Replacements in a minibinder against Mini-ribonuclease 3

The binder covered a largely helical surface of Mini-ribonuclease 3 from Clostridiaceae, where a hydrophobic patch lay among acidic side chains and loops. All structures and binding effects described here came from computation, not from measurement.

Target: MEKKDAINLNPLILAFVGDSTFENFVRERIIRRGTASLPHKLHIEAIRYVKAANQSYIMEVIESLLSEEEAYIYKRGRNMKSMTVPKNAKVIDYRRATGFEALIGYLFLTGEEKRLNEIMELSAKAIEERKDEAHRDMKGVNDNGQERRT

Starting binder: NFFFFLAYYAELSPEEQREFFQELAQVFEQMSSEQFQRLLKALARKFGPELEHPFAELIKEARGASREERRRYFFEFFFALLAYYAERRRAAQ

Backbone model:
């Protein structure tokens, strides 16, 4: 698909394509690295890369590495409104994840295979090198099971 | 982040939904056979268990699919997803 046609696509179409593309890359990467070979463990390990909060973190790491064109696509996907977003504390994570997936979908559809693989590799490495903050965030959320942000 | 996709789609008017489907169908028709096979495989891996659909057979049938057949396979898959989502939304009421 030519870039002029892809850049004007609805960002959710781009994100639909990118969501499946990135998850397939992640699953193949996990198998190649030998970190999970059983289907159940493969699914659990993949969650680290495809969960919205973790994709939000990916964008914090890689946003400065994007071209102007790539940043434009990311921002179009990020700025989409969703009526089903849960509590306010997670709105930014869902938006950033949509932008990330729109970027992946754009690179896939335009045939930018070298750049697509580069971005997906950087994204996976960002997750794999992030150990302590993910544990701290999960551990500190629910002392009493209540969310104070609304 | 399929959840956001469905939520956005549910807020569209019937005319906007029709336009969205047409745009998405054109995307599937315009991609190469290799891109289509990669994407179909990824979709089947992601959604196959939830839809209880025999995606292994669908992938085999799609390997030689014409551009017109790709559109048909995509529509069958996408409508199965919408039916599943609609059922879950009713159950959650």

Each mutant was made from, and compared with, the best design up to that point, called the working design. Residues belong to the binder unless labelled as the target's.

1. M31L changed a loop residue that grazed target L109, and F74E a phenylalanine with no lasting target contact. The predicted effect was strongly negative. L31 still grazed target L109 and E74 touched nothing on the target, so contacts did not explain the loss. A charge at position 74 may have disturbed the binder's own packing.

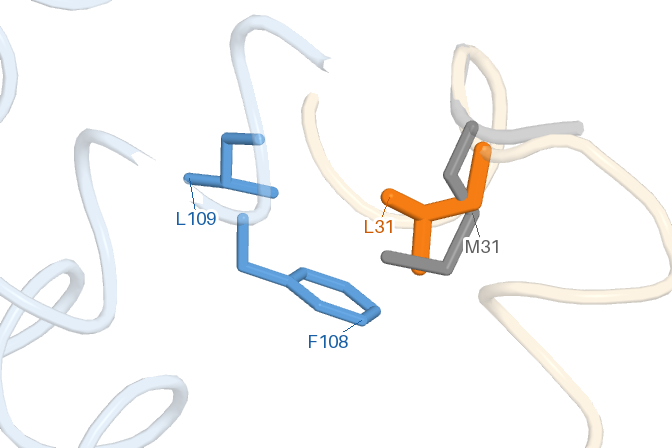
M31L near target F108 and L109, with the old side chain gray, the new one orange and target residues blue. In every panel, a dashed line is a polar contact in that particular model; only those that persist from model to model count as bonds in the text.

2. F3E, F5I and Q35Y came together. F3 had been clear of the target, F5 had rested on target L12 and F16, and Q35 had lain against target F108, hydrogen-bonding to its backbone. By the model, this mutant was less likely to bind. I5 kept its neighbors and added target A15, while Y35 traded the backbone bond for one to target E113. Losing that bond or the ring at position 5 may have outweighed the additions.

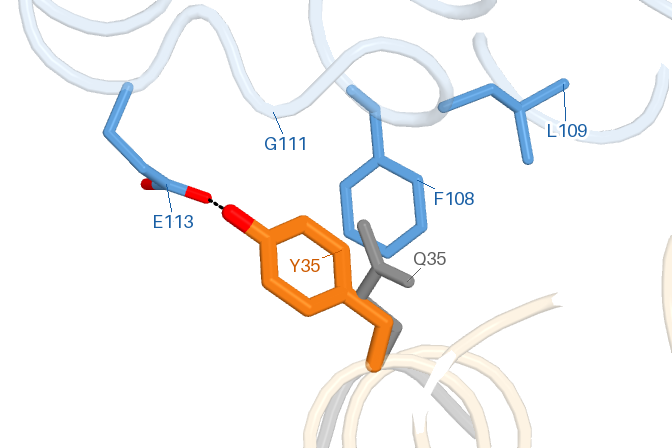
Q35Y with target F108, L109, G111 and E113.

3. Y8L removed a ring touching target L12 and M80, and V27W enlarged a valine nestled among target M1, L9 and L109. The pair was predicted to destabilize the complex greatly. No reliable placement emerged, though tryptophan may simply have been too bulky for the valine's niche.

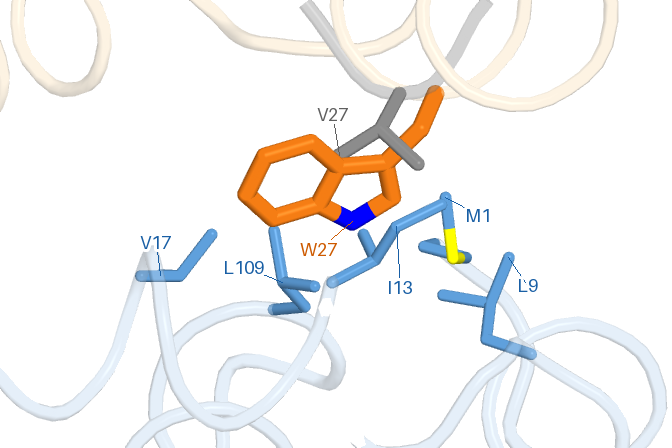
V27W overlaid on the earlier pose, with target M1, L9, I13 and L109.

4. E11D, L39R and F47M altered residues that had met target M83, met target V17 and brushed target S20, respectively. The mutant was far less likely to bind, by the model, which could not position it with confidence. A long, charged arginine beside the hydrophobic target V17 was one plausible cause.

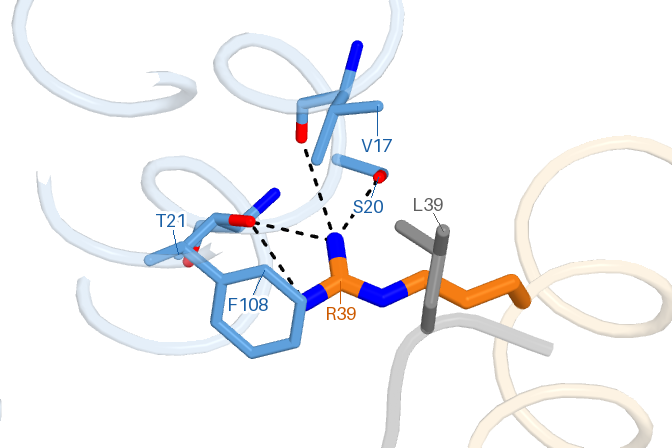
L39R with target V17, S20, T21 and F108.

5. E11Q and K46M neutralized a glutamate beside target M83 and a lysine salt-bridged to target D19 and E23. A large negative effect was predicted, and the binding geometry became uncertain. Methionine cannot form salt bridges, which probably mattered, although E11Q may have contributed.

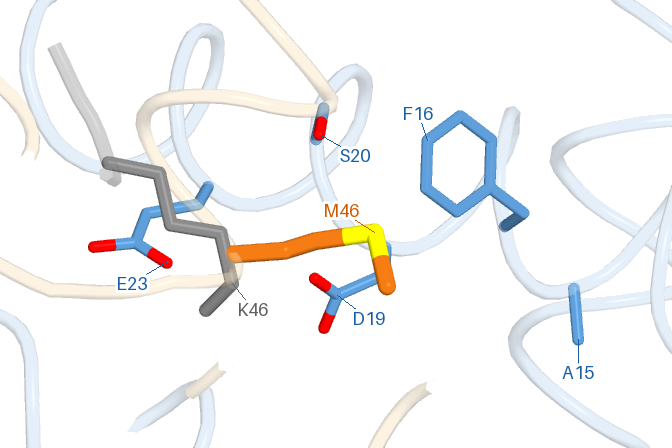
K46M overlaid on the earlier pose, with target D19, S20 and E23.

6. F4S, F28M and F77V removed three rings. F4 had leaned on target S82 and Y94, F28 had met target F16, and F77 had only skimmed it. The predicted effect was neutral, and the starting binder remained the working design. S4 made only faint contacts, and M28 and V77 no persistent ones. A new hydrogen bond from E11 to target T84 and closer contact between M31 and target L109 may have compensated.

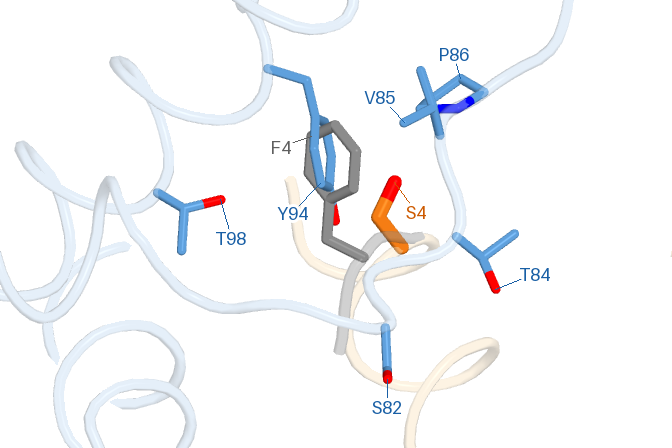
F4S with target S82, T84 and Y94.

7. Y8Q replaced the tyrosine against target L12 and M80, while Y9W and Q26R changed residues without regular target contacts. The predicted effect was positive, and all three entered the working design. Q8 lay against target L12 and S82, W9 brushed target L12, and R26 stayed clear. Slim, polar glutamine may have suited the edge of the target's M80–T84 loop, but its share of the gain was not isolated.

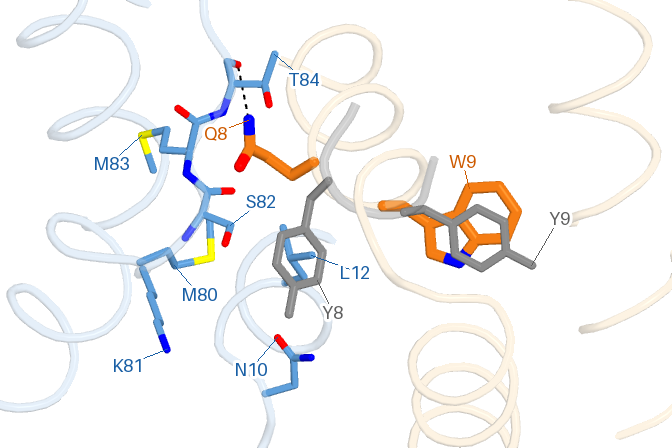
Y8Q and Y9W with target L12, M80 and S82.

8. F20I and A42G shrank a residue touching target L12 and I13 and another touching target S20 and N24. They were predicted to stabilize the complex and were carried forward. I20 met target N10 and I13, G42 made only light contact, and the backbone of F2 gained a hydrogen bond to target D19. Smaller side chains perhaps let the helices settle more comfortably.

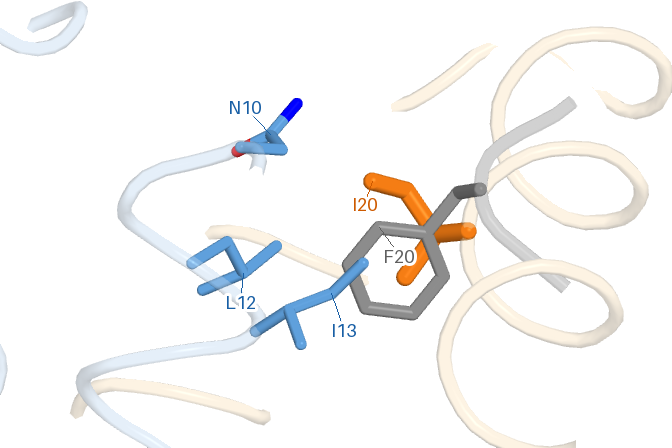
F20I with target N10, L12 and I13.

9. N1K, E23Y and L24I followed. N1 had hydrogen-bonded through its backbone to target D19 and E101, E23 had touched target L9 and I13, and L24 had covered target I13 and F16. By the model, binding became much less likely. With no dependable structure the cause remained open, though reshaping two adjacent residues over target I13 may have spoiled the fit.

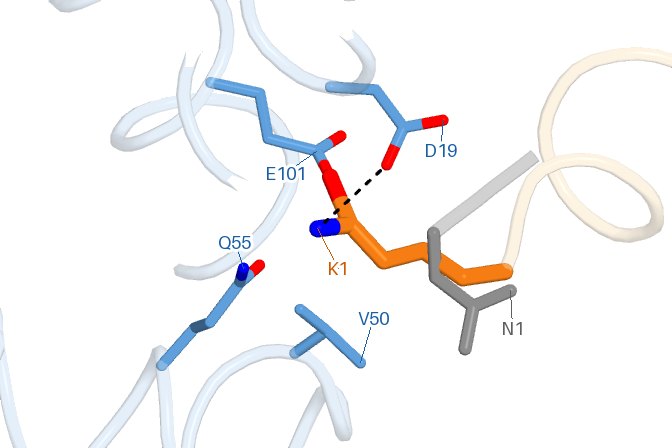
N1K with target D19, Q55 and E101.

10. L39T shortened a leucine that contacted target V17 and had a backbone hydrogen bond to target S20. R45H replaced an arginine that lay along target R27 and hydrogen-bonded to target N24. This mutant was more likely to bind, by the model, and became the working design. T39 kept the backbone bond, M31 took over the contact with target V17, H45 met target E23 and R27, and the backbone of R38 bonded to target N24. Closer seating of the helix, or less repulsion from target R27, could have explained the gain.

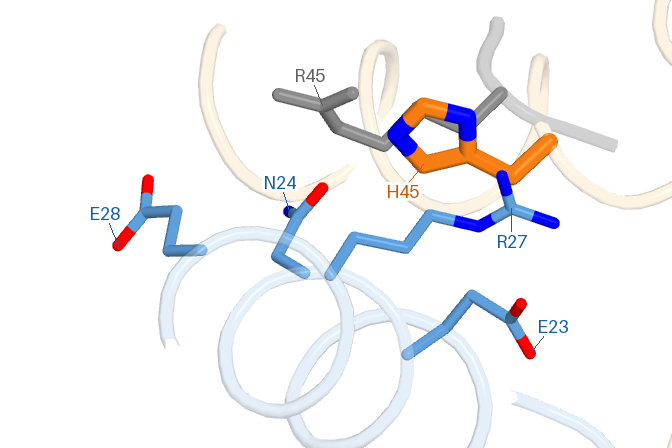
R45H with target E23, N24 and R27.

11. L12F enlarged a loop residue that grazed the target's own L12, and L24A truncated the leucine over target I13 and F16. Destabilization of the complex was predicted. F12 made only slight contacts, A24 no longer reached target F16, and F4 lost touch with target A52, A97 and E101. Alanine probably left the hydrophobic patch underfilled.

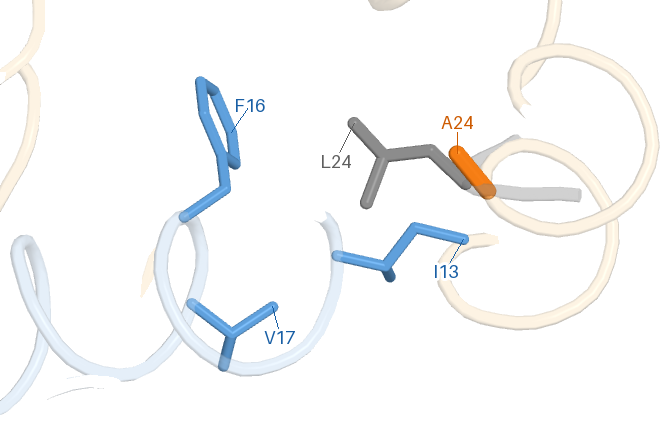
L24A with target I13, F16 and V17.

12. F5W and F74A changed two rings that both now rested on target F16, with F5 also touching target L12. The predicted effect was negative. W5 met target F16 and D19 but left target L12, A74 lost contact, and N1 lost its backbone bonds. The larger ring may have displaced the N-terminus while alanine opened a gap.

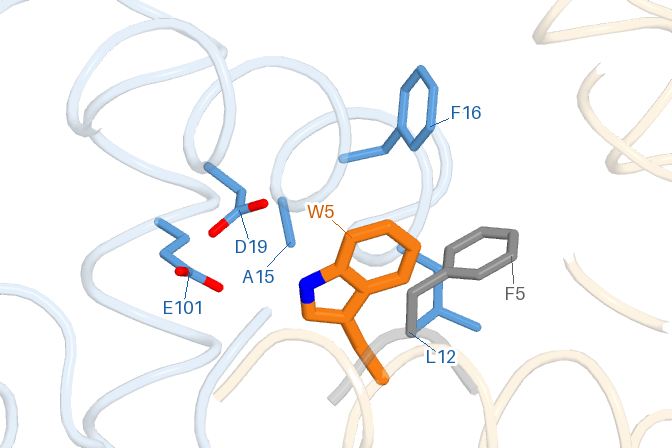
F5W with target L12, F16 and D19.

13. N1G, K46L and A65L replaced the asparagine bonded to target D19 and E101, the lysine paired with target D19 and E23, and an alanine off the interface. The model rated this mutant less likely to bind. G1 made only glancing contacts, and L46 lay against target D19 and E23 without offsetting their charge. Lost polar bonds at either position were the likely cost.

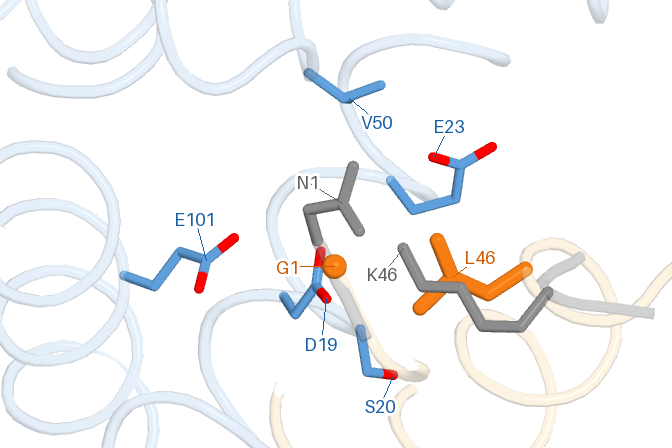
K46L and N1G with target D19, E23 and E101.

14. F4D removed a ring now seated among target A52, Y94, A97 and E101, and K46L again removed the bridging lysine. Together they were predicted to destabilize the complex. D4 hydrogen-bonded to target Y94 but lost the other partners, and L46 made no salt bridges. Since serine had been tolerated at position 4 in an earlier background, the acidic charge near target E101 or the missing lysine may have mattered more than the ring.

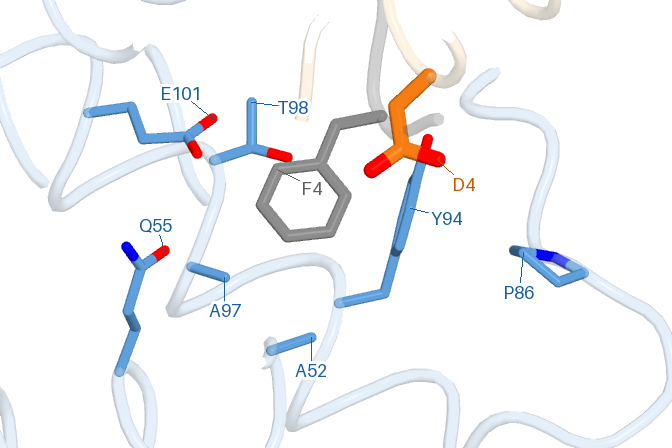
F4D with target A52, Y94, A97 and E101.

15. E11A, R38L and K46L took away three charges. E11 had hydrogen-bonded to target T84, R38 had touched target F108 and salt-bridged to target E113, and K46 had bridged target D19 and E23. The predicted effect was severely negative, with no trustworthy arrangement of the complex. Stripping several polar anchors at once probably explained a larger loss than in the preceding K46L mutants.

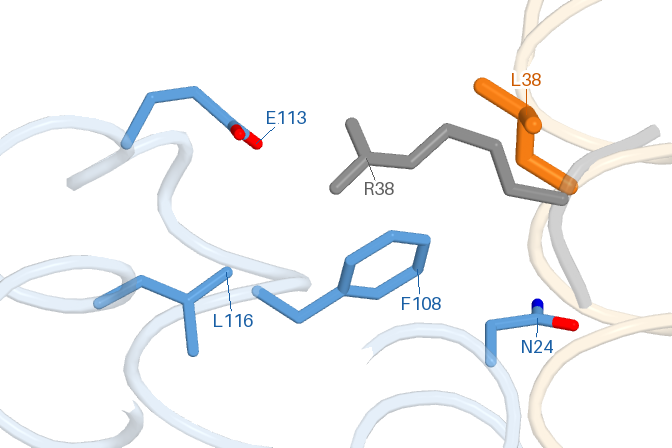
R38L overlaid on the earlier pose, with target N24, F108 and E113.

16. E16R reversed a charge that lightly touched target K81, and L24F enlarged the leucine on target I13 and F16. Binding was less likely, by the model. R16 grazed target N10 and F24 kept both partners, but N1 and F2 lost their backbone bonds, with N1 bonding instead to target Q55 and E101. The bulkier ring may have shifted the binder, or arginine may have been unwelcome near target K81.

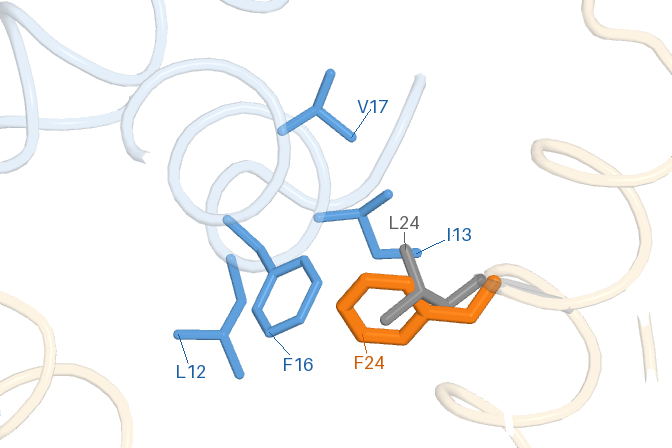
L24F with target I13, F16 and V17.

17. F5V and K46N shortened the ring on target L12 and F16 and the lysine reaching target D19 and E23. A negative effect was predicted. V5 retained only target F16, and N46 scarcely reached target D19. Both seemed too short for their sites, and asparagine also lacked the charge.

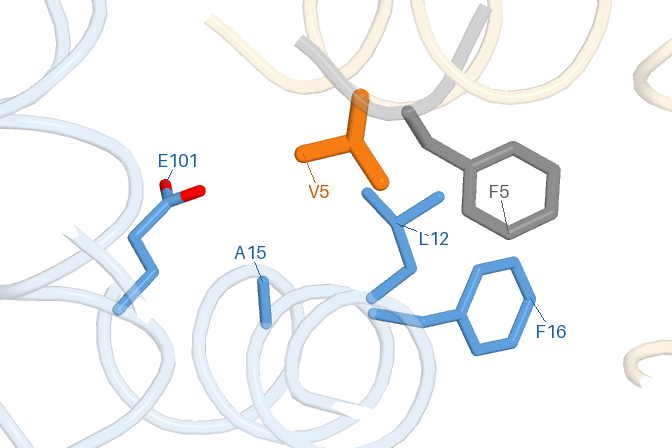
F5V with target L12 and F16.

18. F4Y added a hydroxyl to the ring among target A52, Y94, A97 and E101, and H45G removed the side chain touching target E23 and R27. Predicted binding was essentially unchanged, and neither replacement was kept. Y4 added hydrogen bonds to the backbone of target V50 and A52, while G45 made little contact and the backbone bonds from R38 and G42 to target N24 disappeared. Gains and losses may have cancelled.

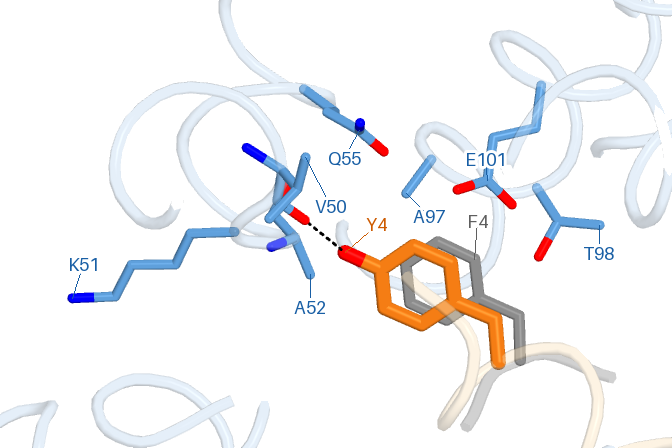
F4Y with target V50, A52, A97 and E101.

The best design overall was mutant 10, carrying Y8Q, Y9W, F20I, Q26R, L39T, A42G and R45H. By the model, it was far more likely to bind than the starting binder, and its interface was predicted with confidence.

Final binder: NFFFFLAQWAELSPEEQREIFQELARVFEQMSSEQFQRTLKGLAHKFGPELEHPFAELIKEARGASREERRRYFFEFFFALLAYYAERRRAAQ

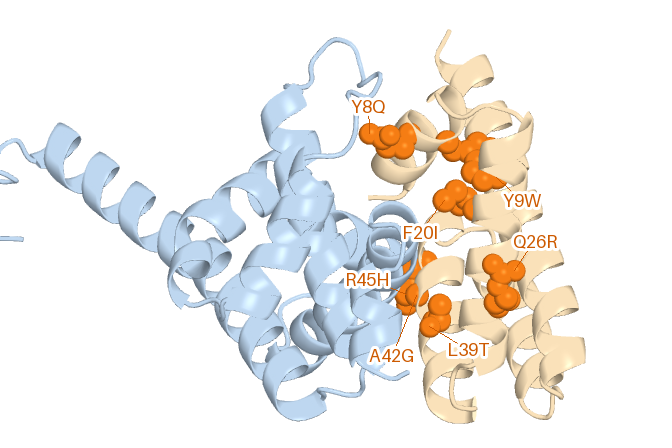
The final complex, with the target pale blue, the binder pale orange and side chains that differ from the start as orange spheres.

Because replacements always came in groups, preferences at single positions remained inferences. The predictions favored hydrophobic cover of target L12, I13 and F16, with phenylalanine at binder positions 5 and 74 and medium-sized aliphatic residues at 20, 24 and 27. Around that patch they favored K46 against target D19 and E23, R38 against target E113, the backbone of N1 bonded to target D19 and E101, and polar Q8 and E11 along the target's M80–T84 loop. Compact residues suited positions 39 and 42, near target S20 and N24, while position 4 tolerated several uncharged side chains. The predictions argued against neutralizing K46, resizing F5 or L24, crowding position 27, and placing a charge at 39 or 74.